Interviewer: The site has a phenylalanine standing on a helix near the end of the chain. It belongs to a tetracyclin repressor-like C-terminal domain-containing protein from an unclassified Mesorhizobium, and our binder is a nanobody, numbered sequentially along its chain.

Target: MELARINRSNSYSSAAWSRAIESCIKEAQVDGSIRKDIHPQTIASFLLNAWEGTVMRGKVDKDRTAFAAFEKVVFTTLS

Starting nanobody: QVQLVESGGGLVQAGGSLRLSCAASGSISDINRRGWYRQAPGKQRELVATINTEGYIDYADSVKGRFTISRDNAKNTVYLQMNSLKPEDTAVYYCRHISYGFSGSSSYWGQGTQVTVSS

Folding the sequences together gives this model.
Amino acid sequence: MELARINRSNSYSSAAWSRAIESCIKEAQVDGSIRKDIHPQTIASFLLNAWEGTVMRGKVDKDRTAFAAFEKVVFTTLS
Amino acid sequence: QVQLVESGGGLVQAGGSLRLSCAASGSISDINRRGWYRQAPGKQRELVATINTEGYIDYADSVKGRFTISRDNAKNTVYLQMNSLKPEDTAVYYCRHISYGFSGSSSYWGQGTQVTVSS
Repeated sequence: MELARINRSNSYSSAAWSRAIESCIKEAQVDGSIRKDIHPQTIASFLLNAWEGTVMRGKVDKDRTAFAAFEKVVFTTLS
Repeated sequence: QVQLVESGGGLVQAGGSLRLSCAASGSISDINRRGWYRQAPGKQRELVATINTEGYIDYADSVKGRFTISRDNAKNTVYLQMNSLKPEDTAVYYCRHISYGFSGSSSYWGQGTQVTVSS
């Protein structure tokens, strides 16, 4: 029950966030701000999961190491 | 904190060639993207070509096969070789440099160089 309720809530929120991120990726690709050969829906889904893990790790470690790693990987991948 | 200097524009007859250069100076991030945009009179600025730090390249469909973007990392300079030029390529060409950082990306623009292709 607890896991199922958390998953449903996260799934609904994740779907909205994933579509918002996907839209941002598409706009950035048109603008030339990021590379065009990355499928927007696929990478949006990945980025959302990676961001959630980054936030969780940041709360545990009480520093910015996870955020710095996320930033570097994202920019290396999408630039 | 990034300064861009474009050069290489001018007047050329249709079918001719030009090579644009965009030299960057200042605080150049390890992860960046540089590209060329163009704006013809009365039209919106449009993407022409971009290249990232790793050498990944995108072209607008209208220039693919005619234009080649390249990068010299030692000189912090990006080039646009423009072949088989058409009157429709007439525009001010702007270099854009994008630095990526935690607070998002920052765009820097050159002053533009005029390219005029006559019939």

How do they meet?

Designer: That phenylalanine is the target's F75, which lies against the binder's I31 and Y100. Other binder residues reach the target's D31 to D37 stretch and its last residue, S79. Every structure and outcome here is computed, and none is measured. Each mutant is built on and compared with the best design so far, the incumbent.

Interviewer: Take S to L at position 105 in CDR3, where the serine has no steady contact. What is the predicted consequence for binding?

Designer: Improvement. L105 only grazes the target's S33, so the contacts explain little. This mutant becomes the incumbent.

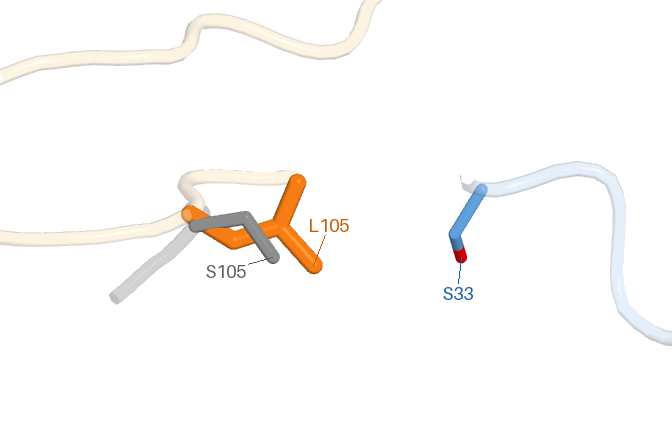
S to L at position 105 near the target's S33, with the old side chain gray, the new one orange and target residues blue. Here and below, any dashes link polar atoms that lie close in one sampled model; the text follows the consensus of the predictions, so the two can differ.

Interviewer: I to N at position 98 changes a CDR3 residue resting against the target's S33. Does that raise, lower or preserve predicted binding?

Designer: It lowers it. N98 merely brushes the target's G32 and S33. A polar amide probably gives up nonpolar contact without finding a hydrogen bond in return.

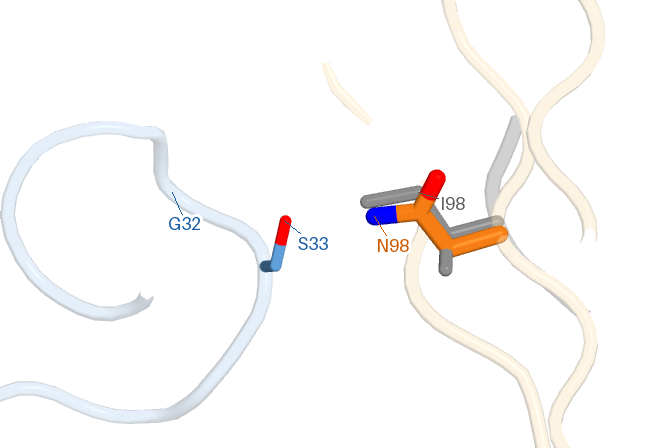
I to N at position 98, with the target's G32 and S33.

Interviewer: In CDR1, R33 lies against the target's R35 and hydrogen-bonds to the backbone of S79. Could R to L at position 33 give a tighter hold?

Designer: No, a far looser one is predicted, with no reliable binding mode. Leucine's side chain cannot donate that hydrogen bond, which may be the cause.

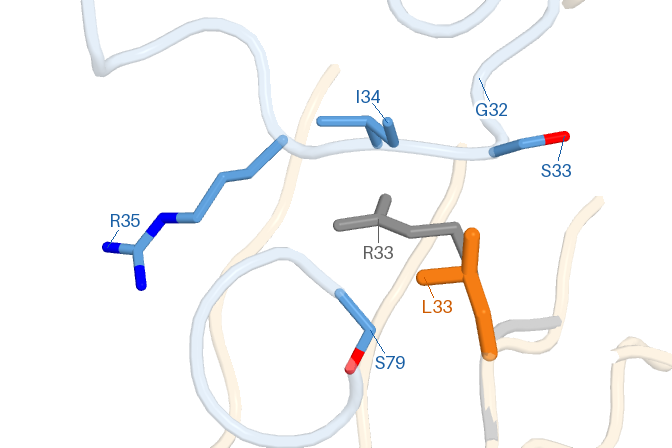
R to L at position 33, with the target's G32 to R35 and S79.

Interviewer: Consider N to I at position 32 with Y to R at position 100. N32 has no stable contact, while Y100 hydrogen-bonds to the target's S33 backbone and rests on F75 and S79. Does the mutant hold on as well?

Designer: No, it is predicted to hold much less well, and its placement is uncertain. Losing the ring could matter, but either mutation may be responsible.

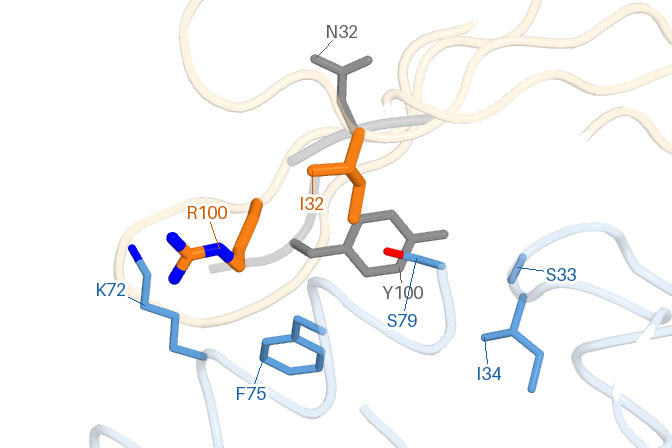
N to I at position 32 and Y to R at position 100, with the target's S33, F75 and S79.

Interviewer: Now R to A at position 33 with D to E at position 58. R33 meets the target's R35 and S79, and D58 in CDR2 forms a salt bridge with K36. The prediction?

Designer: Decline, and a steep one, with no dependable pose. Glutamate keeps the charge, so I suspect the missing arginine, though the two effects aren't separated.

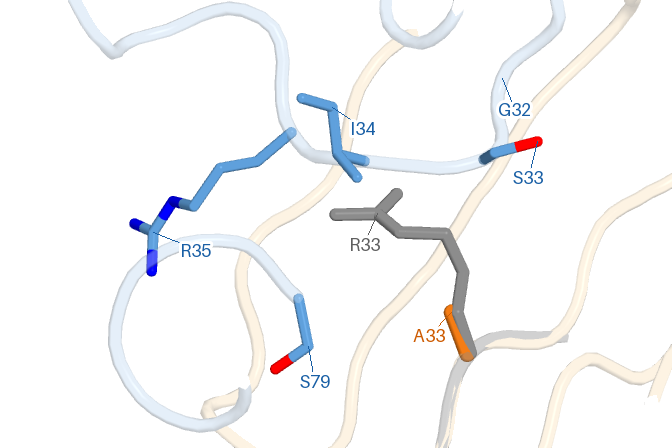
R to A at position 33, overlaid on the earlier pose, with the target's R35 and S79.

Interviewer: Y to D at position 100 replaces the ring that meets the target's S33, F75 and S79. Is binding raised, lowered or preserved?

Designer: Lowered, by the prediction. D100 keeps only the F75 contact, although the binder's R33 gains contacts with G32, I34 and S79. A short acid probably can't reach the target's S33 backbone, and makes a poor neighbor for a phenyl ring.

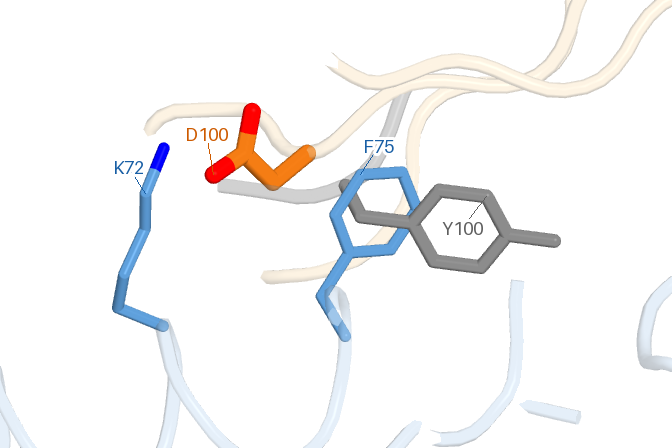
Y to D at position 100, with the old binder overlaid on the new pose, near the target's K72 and F75.

Interviewer: F102 in CDR3 just skims the target's E71 and F75. Could F to R at position 102 tighten the hold?

Designer: No, the modelled hold is looser. Arginine might in principle pair with E71, but no trustworthy pose emerges. Perhaps this spot prefers a nonpolar side chain.

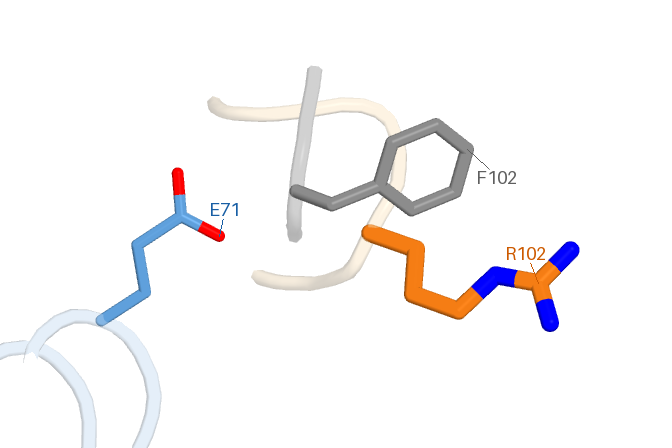
F to R at position 102, overlaid on the earlier pose, with the target's E71.

Interviewer: What about I to T at position 31 with I to Q at position 98? The isoleucines touch the target's F75 and S33, respectively. Does it hold as well as before?

Designer: No, predicted binding is far weaker, and the binder has no clear placement. Both mutations make nonpolar contacts more polar, a plausible cost that I can't divide between them.

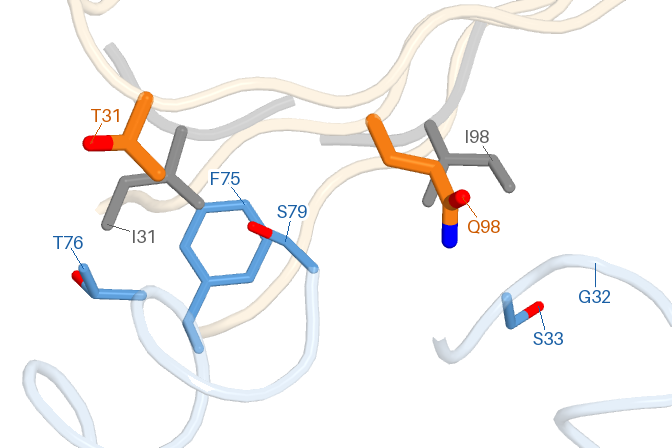
I to T at position 31 and I to Q at position 98, with the target's S33, F75 and T76.

Interviewer: Next, R to Q at position 33 with F to A at position 102. R33 contacts the target's R35 and S79, and F102 lightly touches E71 and F75. One word?

Designer: Decline. The predicted drop is large, leaving no credible pose. Glutamine can donate hydrogen bonds but lacks arginine's reach and charge. That fits the other mutants at 33, though losing the ring at 102 may contribute.

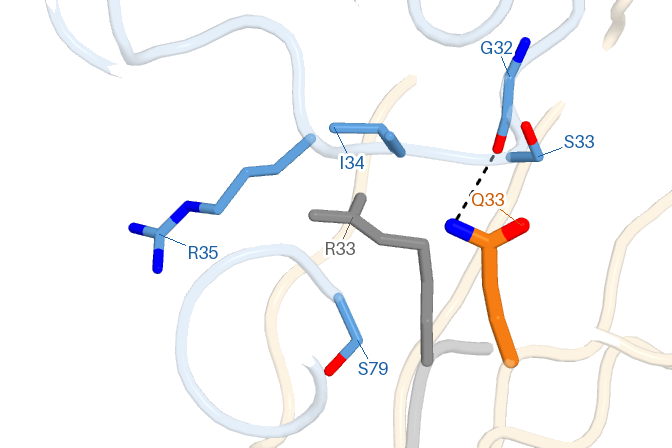
R to Q at position 33, with the target's G32 to R35 and S79.

Interviewer: R96 in CDR3 forms a salt bridge with the target's D31 and a hydrogen bond to its backbone. Does R to K at position 96 raise, lower or preserve binding?

Designer: It lowers the predicted binding. K96 makes only glancing contact with the target's D31 and S33. The charge remains, but in this setting the shorter side chain seems poorly placed to make those bonds.

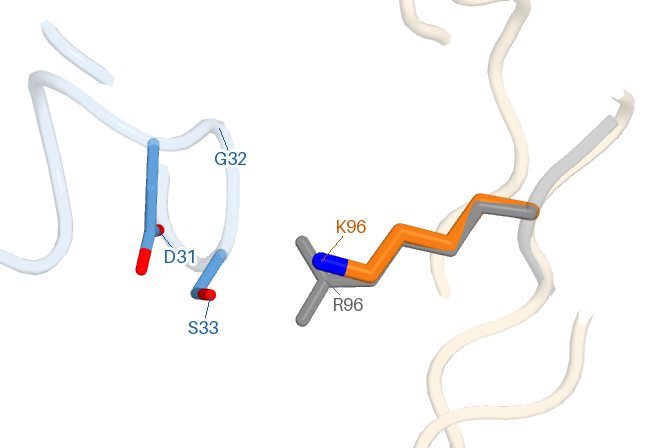
R to K at position 96, with the target's D31, G32 and S33.

Interviewer: Take Y to L at position 56 with G to W at position 104. Y56 in CDR2 lies on the target's R35 and D37 and hydrogen-bonds to the D37 backbone. G104 in CDR3 has no lasting contact. A tighter hold?

Designer: Yes, tighter in the prediction, and this is the new incumbent. W104 settles against the target's L3, V74 and F75. L56 keeps only R35, which the binder's R33 stops touching. The added hydrophobic burial may outweigh those losses, but neither mutation is seen alone.

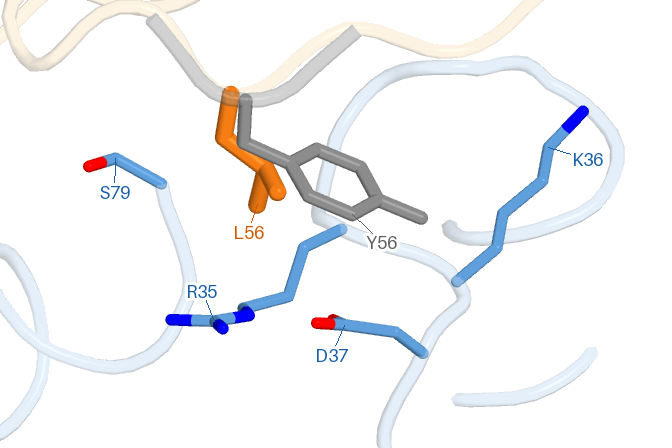
Y to L at position 56, with the target's R35, K36 and D37.

Interviewer: L56 now rests on the target's R35, and I98 on S33. With L to P at position 56 and I to G at position 98, does it hold on as well?

Designer: No, it is expected to hold far less well, and no pose is convincing. Proline restricts the backbone, while glycine loosens it and removes a side chain. Either could disturb the binding surface.

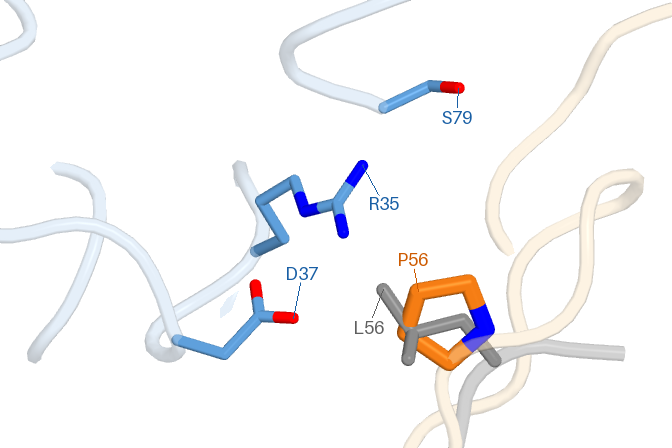
L to P at position 56, overlaid on the earlier pose, with the target's R35, D37 and S79.

Interviewer: Now Y to R at position 100 with W to S at position 104. Y100 meets the target's S33, F75 and S79, and W104 covers L3, V74 and F75. The predicted consequence?

Designer: None, or nearly, so the incumbent stays. R100 lies along the target's K72 and F75, and S104 loses steady contact. Meanwhile the binder's R33 picks up I34, L56 picks up D37, and L105 picks up F75. Those gains may compensate, so neither ring appears indispensable.

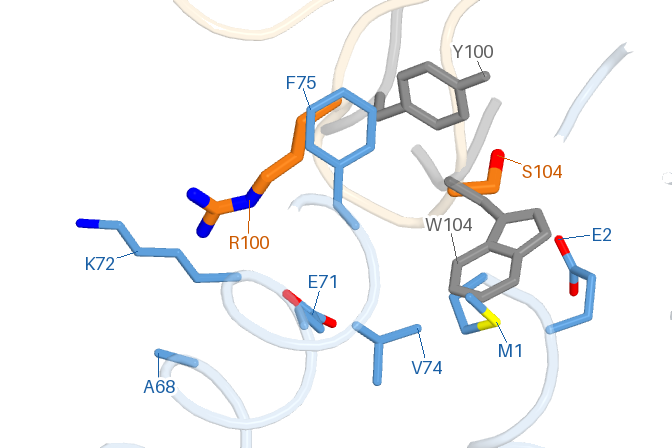
Y to R at position 100 and W to S at position 104, with the target's K72, V74 and F75.

Interviewer: I to V at position 98 shortens the side chain against the target's S33. Is predicted binding raised, lowered or preserved?

Designer: Raised, and V98 joins the incumbent. It touches the target's S33 only lightly, so the contacts don't explain the gain. Unlike asparagine, glutamine or glycine, valine keeps a branched nonpolar side chain, which may be what this position needs.

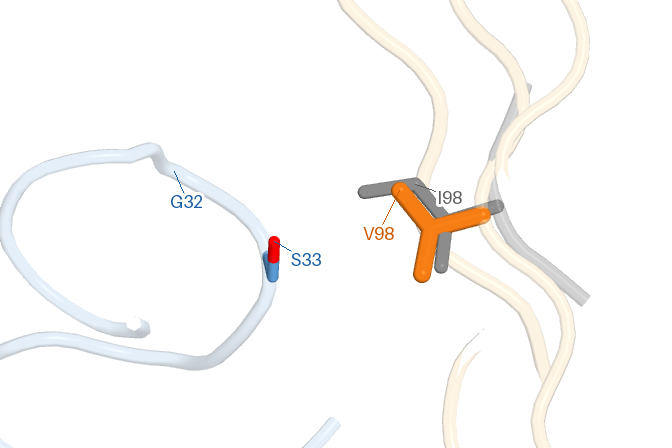
I to V at position 98, with the target's G32 and S33.

Interviewer: Consider R to K at position 96 with F to L at position 102. Here R96 bonds to the target's D31 and S33, and F102 has no steady contact. Could the hold be tighter?

Designer: Yes, a tighter hold is predicted, and both mutations carry forward. L102 nestles against the target's F67, F70 and E71, and W104 gains M1 and I25. This time K96 keeps the salt bridge and both hydrogen bonds. Lysine alone did worse earlier, so leucine's new packing is the likelier source, but the background has changed too.

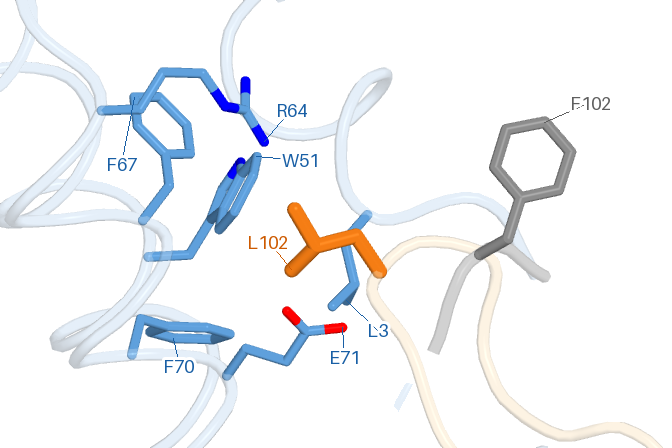
F to L at position 102, with the old binder overlaid on the new pose, near the target's F67, F70 and E71.

Interviewer: Next, Y to F at position 100 with L to D at position 102. Y100 bonds to the target's S33 backbone and touches F75 and S79, while L102 meets F67, F70 and E71. Does it still hold as well?

Designer: No, far less well in the prediction, with no settled pose. Aspartate would put a negative charge beside two phenylalanines and E71, which looks costly. The lost tyrosine hydroxyl may share the blame.

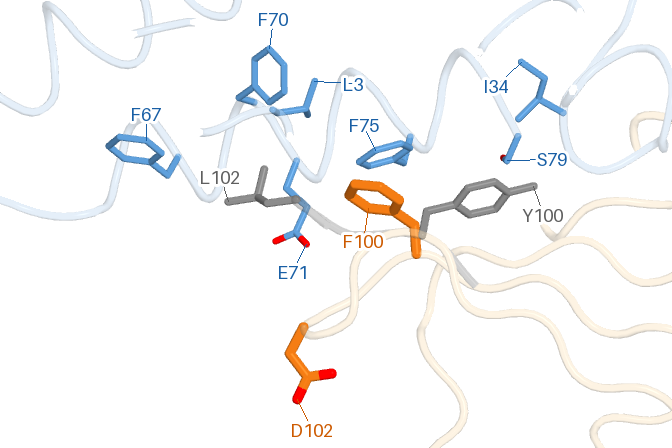
Y to F at position 100 and L to D at position 102, overlaid on the earlier pose, with the target's F67, F70, E71 and F75.

Interviewer: G101 in CDR3 sits at the fringe of the target's E71 and F75. A verdict on G to R at position 101?

Designer: Decline, predicted to be large. R101 still only brushes those residues, while W104 loses the target's M1, I25 and F75. The loop may need glycine's flexibility or small size to seat the tryptophan.

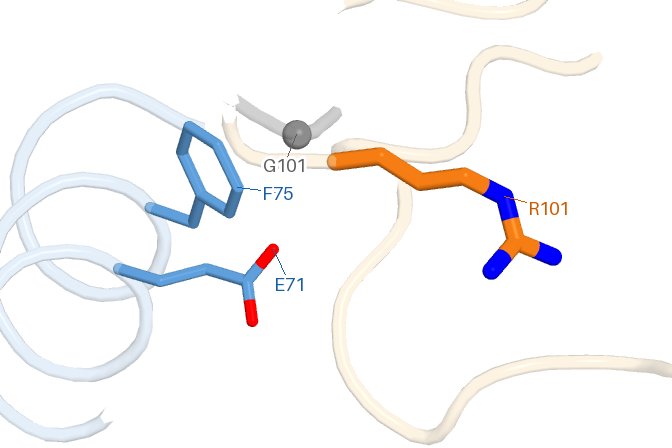
G to R at position 101, with the target's E71 and F75.

Interviewer: Take I to F at position 31 with G to L at position 101. I31 contacts the target's K72, F75 and T76, and G101 skims E71 and F75. Raised, lowered or preserved?

Designer: Predicted binding is sharply lowered, and the pose is unresolved. Both mutations add bulk near F75, so crowding is plausible. Replacing the glycine might be enough by itself, as it is with arginine.

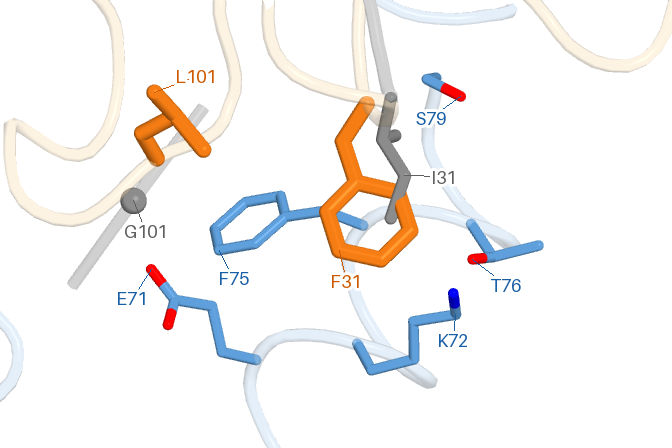
I to F at position 31 and G to L at position 101, overlaid on the earlier pose, with the target's E71, K72, F75 and T76.

Interviewer: N52 in CDR2 touches the target's S79 and hydrogen-bonds to its backbone. Could N to M at position 52 tighten the hold?

Designer: No, the computed hold is much looser, without a reliable placement. Methionine is longer and lacks the amide, so it probably forfeits that bond.

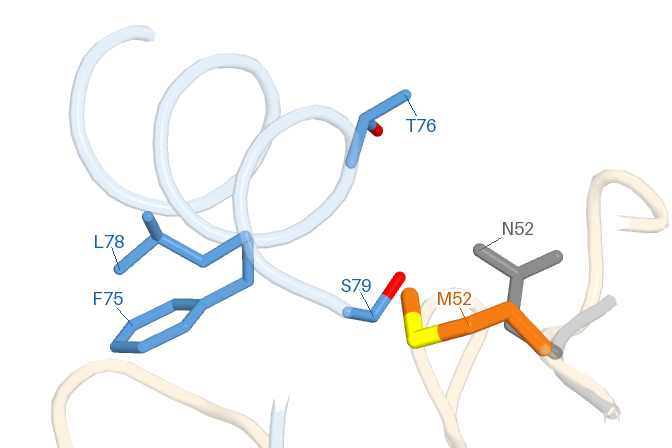
N to M at position 52, overlaid on the earlier pose, with the target's F75, T76, L78 and S79.

Interviewer: Which design comes out best overall?

Designer: The incumbent carrying L56, K96, V98, L102, W104 and L105. It is predicted to bind far better than the start, with a confidently modelled interface.

Its sequence: QVQLVESGGGLVQAGGSLRLSCAASGSISDINRRGWYRQAPGKQRELVATINTEGLIDYADSVKGRFTISRDNAKNTVYLQMNSLKPEDTAVYYCKHVSYGLSWLSSYWGQGTQVTVSS

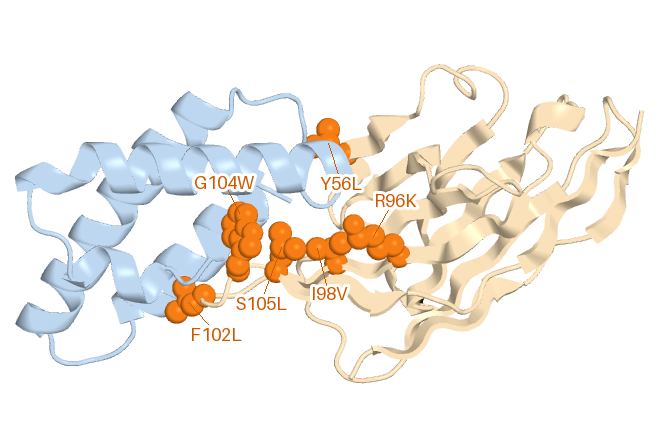
The whole final complex, with the target pale blue, the binder pale orange and side chains that differ from the start as orange spheres.

Interviewer: So what does this target want from a binder?

Designer: The predictions favor nonpolar cover around its F75, supplied by the binder's I31, Y100 and W104, with L102 reaching F67 and F70. Both rings can be traded away together at little predicted cost, apparently when other contacts compensate.

They also favor polar anchors. The binder's R33 and N52 hydrogen-bond to the backbone of the target's S79, and every mutant replacing either fares far worse. The target's D31 takes a backbone hydrogen bond from framework Y37 and a positive partner at 96, where lysine suits only some settings. The binder's D58 pairs with the target's K36.

Elsewhere they favor a small branched hydrophobe at 98, glycine at 101, and leucine at 56 and 105, though the case for 56 comes only from a double mutant. They argue against polar side chains at 98, aspartate at 100, bulk at 101 and charge at 102.